# Reading the interface between a minibinder and a DUF3000 protein

The target was a DUF3000 domain-containing protein from Actinomycetota, and the sequence used may represent just one of its domains. The binding site spanned a set of strands and the helices and loops beside them. An 89-residue minibinder met it with a long N-terminal loop and two helices.

Target sequence: MASDLDAAPPDFRAALLSLRDAPTHPSVRLTEVPAPHRIAPYAAAISGEVDGIEASGRFVILHDPAGQAAWDGTMRIVALVKAVADPEVGRDDLWGEVAWSWLTEALDGAPHRARGGTVTKVTSESFGELADRPGEVSIELRASWTPTTTDLAPHIAAWTDLMAACAGVPPTPHGVRTLPGRTL

Starting binder: NFNFHYATDDSEVNDDSDSDDEVEENFELLYWVLSQDIEHLYDRLVRAYRSGDREAFRRALRNLIRGIRRLIAFVAQHRKNKALRRLRQ

Every structure and effect on binding described here came from computation, with nothing measured by experiment. Each trial made mutations in the working design, meaning the best binder up to that point.

## The first helix and the N-terminal tip

Trial 1 introduced E25Y+L29Q, and next to the working design, the variant was predicted to bind far worse. Binder Glu25 had formed salt bridges with target Arg58 and Lys82, while binder Leu29 had rested against target Arg58, Val78, Leu80 and Arg142. Neither replacement could be placed reliably. Removing a complementary charge and making a hydrophobic contact polar could both have hurt, but their effects were not separated.

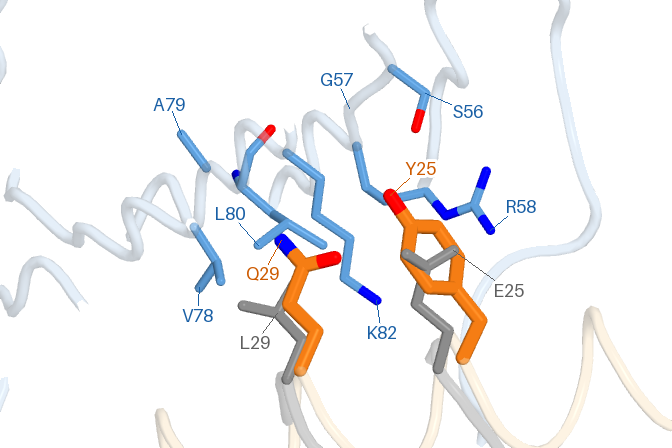
E25Y+L29Q near target Arg58, Val78, Leu80 and Lys82, with old side chains in gray, new ones in orange and target residues in blue. In every panel, a dashed line is a polar contact in that particular model; some don't hold up in repeat predictions, and the text doesn't count them.

Trial 2 tested F2W+D10Q, and predicted affinity was maintained. Binder Trp2 kept the phenylalanine's contacts with target Leu30 and Ile46, trading Thr31 and Glu32 for Leu19 and Ile156. The patch apparently accepted either aromatic ring. Binder position 10 had no lasting contact in either form, and the working design stayed as it was.

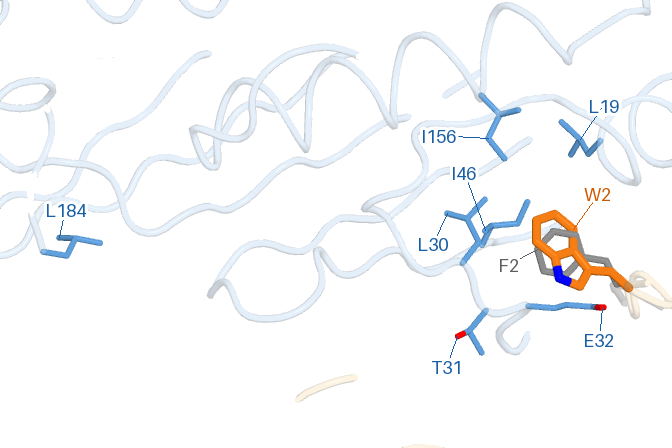
F2W among target Leu19, Leu30, Ile46 and Ile156.

## Where the helices meet the target's loops

In trial 3, with H40K+Q77H in the sequence, predicted affinity was higher. On the binder's first helix, Lys40 still touched target Ala70, adding a hydrogen bond to its backbone and a salt bridge to target Asp72, despite the like charge of target Arg76 nearby. On the second helix, binder His77 lay against target His37 and Arg38, giving up the glutamine's hydrogen bond to the latter. Which changes mattered was unclear, and both mutations entered the working design.

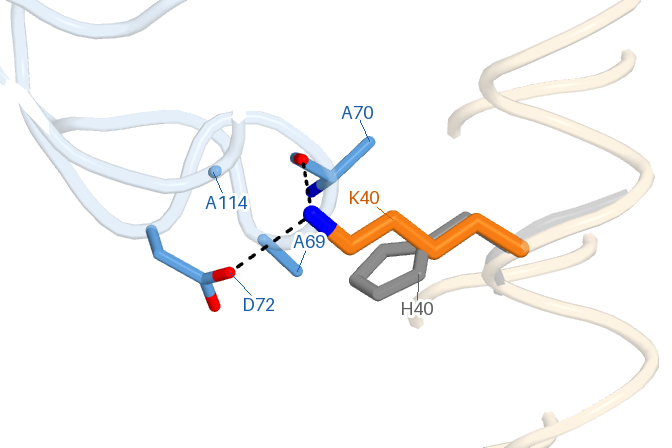
H40K beside target Ala69, Ala70 and Asp72.

Trial 4's K40W+R44Q variant was expected to bind about as well as the working design. Binder Trp40 leaned on target Ala69 and Ala70, while binder Gln44 lost the arginine's hydrogen bond to the target's Ala69 backbone. Neither position now paired with target Asp72, suggesting that those salt bridges were dispensable or offset by new packing. The mutations were not kept.

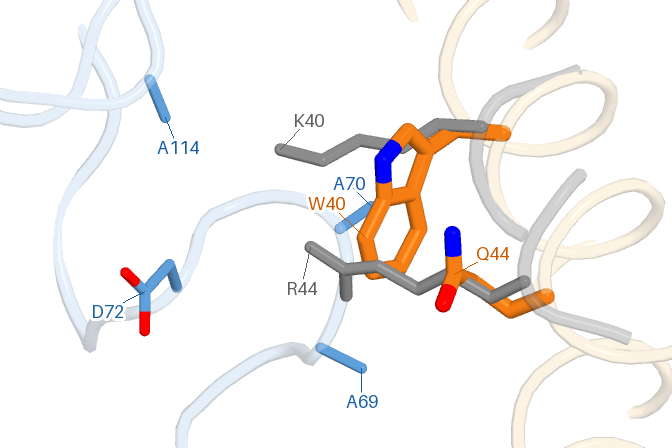
K40W+R44Q beside target Ala69, Ala70 and Asp72.

## The N-terminal loop and the helical face

Trial 5 brought H5R+H77V, and computed affinity held steady. Binder Arg5 preserved a backbone hydrogen bond to target Glu32 and reached target Ser3. Binder Val77 stayed against target Arg38 but lost target His37, so the histidine ring at position 77 did not appear essential. The working design was unchanged.

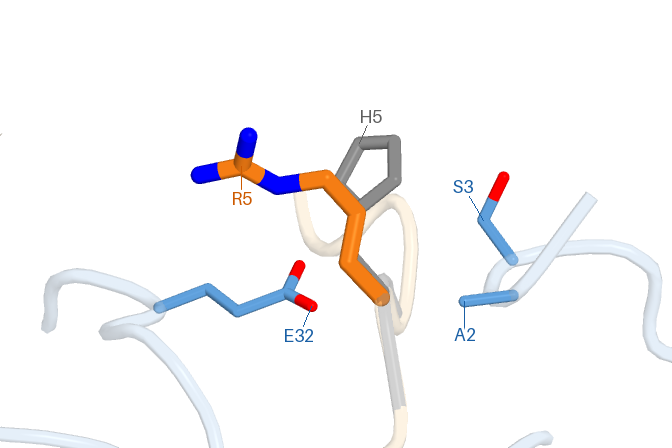
H5R near target Ala2, Ser3 and Glu32.

Once trial 6 put H5K+V33F in place, predicted affinity rose. Binder Lys5 simply kept the backbone bond to target Glu32. In the first helix, binder Val33 had touched only target Val78, whereas Phe33 also reached target Ile39, Leu62, Trp71, Arg76 and Ser144. Nearby, binder Asp37 gained a hydrogen bond to target Trp71. A ring filling a largely hydrophobic pocket is a plausible explanation, though V33F was not tested alone. Both mutations were carried forward.

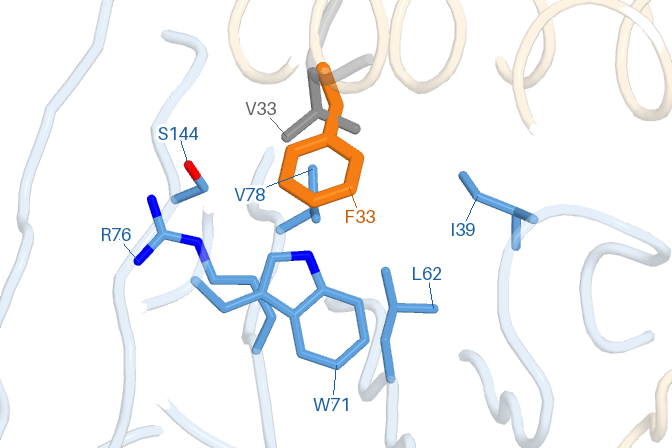
V33F among target Ile39, Leu62, Trp71, Arg76, Val78 and Ser144.

Trial 7's K5N+R44D variant roughly matched the working design in modelled binding and was set aside. Binder Asn5 retained the bond to target Glu32, which needed only its backbone. Binder Asp44 made no stable contact, and the salt bridges from binder positions 40 and 44 to target Asp72 disappeared. Charge pairing at this edge again seemed to count for little.

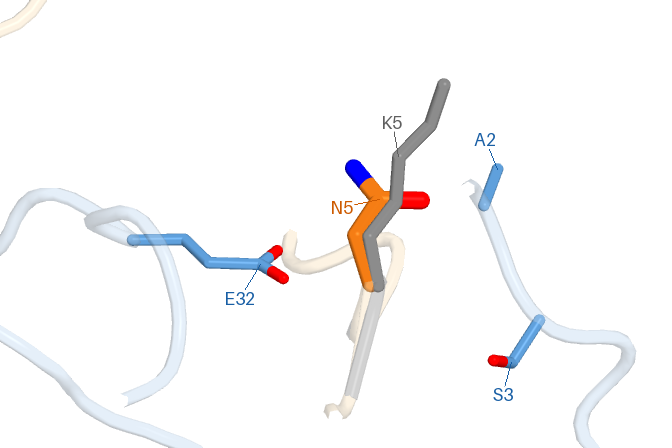
K5N near target Ala2, Ser3 and Glu32.

## Along the binder's extended loop

Trial 8 tested D18L alone, and predicted affinity improved. Binder Asp18 had only grazed target Pro34, but leucine settled against both Val33 and Pro34 of the target. These nonpolar residues probably suited a hydrocarbon side chain better than a carboxylate, which is costly to pull out of water. The gain came even though the binder's loop lost polar links to target Arg38 and Pro41, while adding one to His37. Leu18 joined the working design.

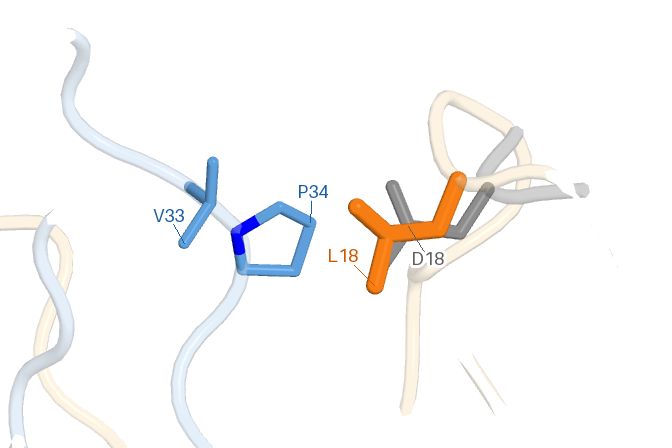
D18L beside target Val33 and Pro34.

With N1Q in the sequence for trial 9, computed affinity was essentially unchanged. Asparagine and glutamine each just brushed target Arg20, so the longer amide apparently offered nothing new at the binder's tip. It was not adopted.

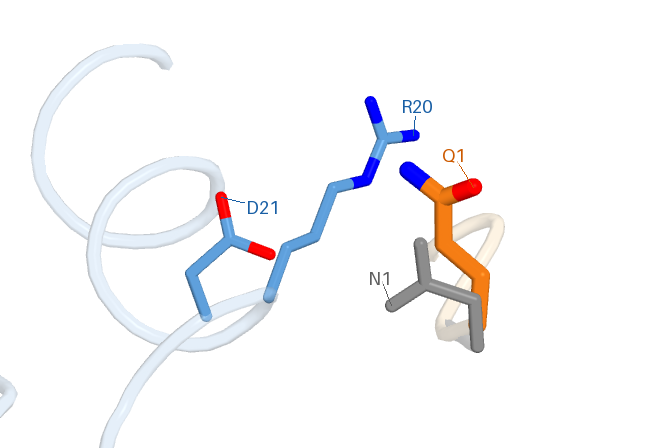
N1Q near target Arg20 and Asp21.

Trial 10's K5I+F74D variant was predicted to bind worse than the working design and was dropped. Binder Ile5 kept the backbone bond to target Glu32 and touched target Ala2. On the second helix, binder Asp74 still met target Ile39, but now set a charge where an aromatic ring had been. That mismatch may have contributed, although the binder's loop also lost hydrogen bonds to target His37, and neither mutation was isolated.

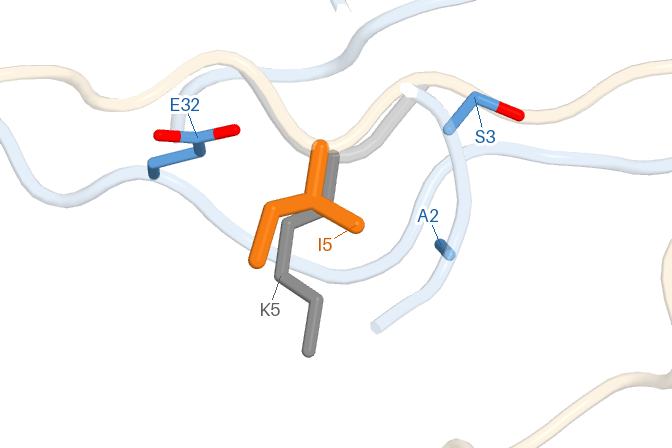
K5I near target Ala2, Ser3 and Glu32.

Trial 11 combined F4N+L41W, and predicted affinity fell sharply. Binder Phe4 had nestled among target Leu16, Leu19 and Ile46. The smaller, polar asparagine kept Leu16 and touched target Leu5, but lost Leu19 and Ile46. Binder Trp41 met target Ala69 and Ala70, just as leucine had. The contacts suggested a cost from vacating a hydrophobic patch, without excluding a penalty for tryptophan's bulk. Neither mutation was kept.

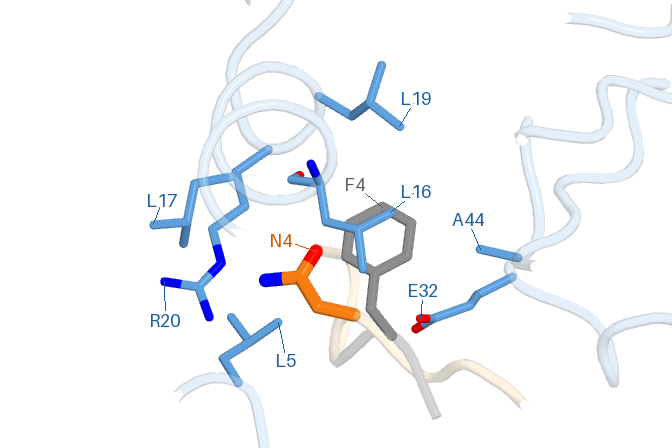
F4N among target Leu5, Leu16, Leu19 and Glu32.

## Loop contacts and the flanks of the first helix

With N3Y+K40L in place for trial 12, expected affinity stayed about level, and the working design stood. Binder Tyr3 made the same backbone hydrogen bond to target Glu32 as asparagine. Binder Leu40 remained against target Ala70 without the lysine's hydrogen bond or salt bridge, another sign that this position did not require a positive charge.

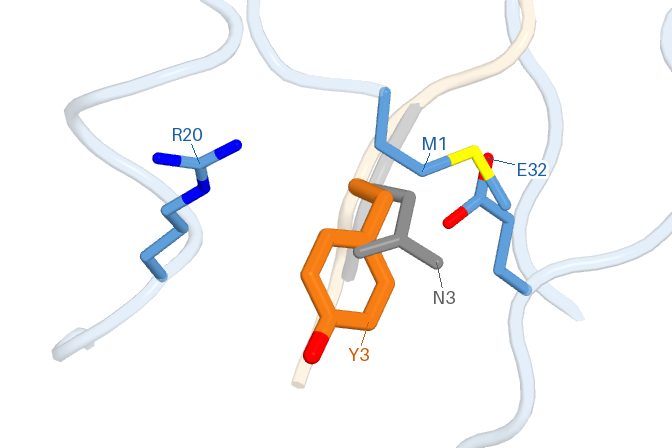
N3Y near target Met1, Arg20 and Glu32.

Trial 13's L18Q+D37K variant was modelled as binding worse than the working design. Binder Gln18 held on to target Pro34 but lost target Val33. Binder Lys37 stayed beside target Ala70, exchanging the aspartate's hydrogen bond with target Trp71 for one with target Gln68. Reduced nonpolar contact, the charge reversal or both could have been responsible, and the pair was discarded.

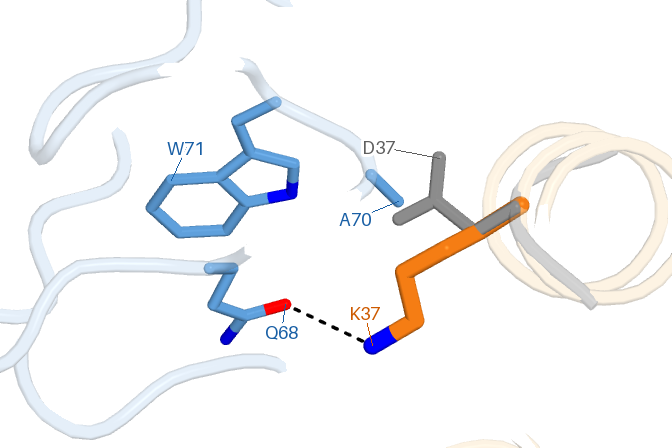
D37K beside target Gln68, Ala70 and Trp71.

Trial 14 tested N3L+H77N, and predicted affinity was maintained. Binder Leu3 preserved the backbone bond to target Glu32, consistent with a position where the side chain mattered little. Binder Asn77, like valine before it, touched target Arg38 without reaching His37. Neither mutation was carried forward.

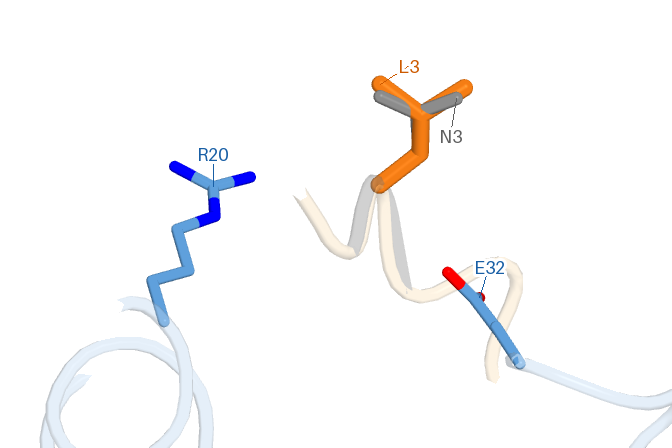
N3L near target Arg20 and Glu32.

Once A7M+E25R was introduced in trial 15, computed affinity was lower. Binder Met7 kept the alanine's contacts with target Ala35 and His37 and its backbone pairing with target Ala43. Binder Arg25 lost contact with target Leu80 and replaced the salt bridge to target Lys82 with neighbouring positive charges. Repulsion was a reasonable suspect, but the binder's loop contacts also shifted, with Leu18 leaving target Val33, so the methionine could not be cleared. The pair was rejected.

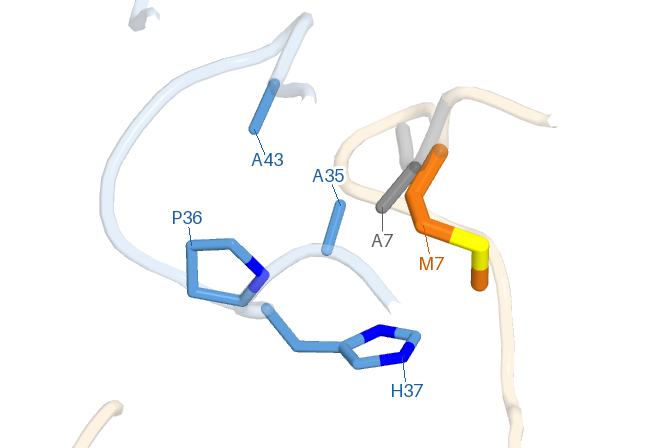
A7M beside target Ala35, Pro36, His37 and Ala43.

## The whole interface

The best design overall carried H5K+D18L+V33F+H40K+Q77H. It was predicted to bind far better than the starting binder, and its interface was modelled with confidence.

Final binder: NFNFKYATDDSEVNDDSLSDDEVEENFELLYWFLSQDIEKLYDRLVRAYRSGDREAFRRALRNLIRGIRRLIAFVAHHRKNKALRRLRQ

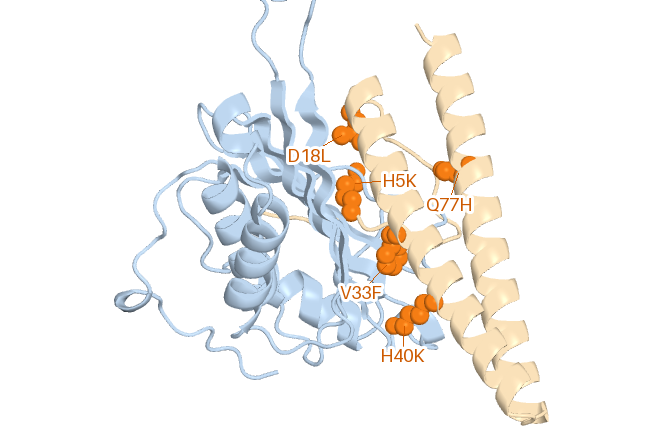
The final complex, with the target in pale blue, the binder in pale orange and side chains that differ from the start as orange spheres.

For this target, the predictions favored nonpolar side chains on nonpolar patches. The cleanest evidence was binder Leu18 against target Val33 and Pro34. Paired mutations also pointed toward an aromatic ring at binder position 4 for target Leu16, Leu19 and Ile46, and another at position 33 for the pocket around target Leu62 and Trp71. They likewise supported keeping binder Leu29 over target Val78 and Leu80, and binder Phe74 against target Ile39. Either phenylalanine or tryptophan served at binder position 2.

Among polar contacts, the predictions favored acidic residues at binder positions 25 and 37, facing target Lys82 and Trp71 respectively, again on evidence from paired mutations. Binder positions 3 and 5 bonded through their backbones and tolerated several side chains, and positions 40, 44 and 77 were also permissive. The variants to avoid, by these predictions, were those that made the hydrophobic contacts at binder positions 4, 18, 29 or 74 polar or charged, or that gave up the negative charge at 25 or 37.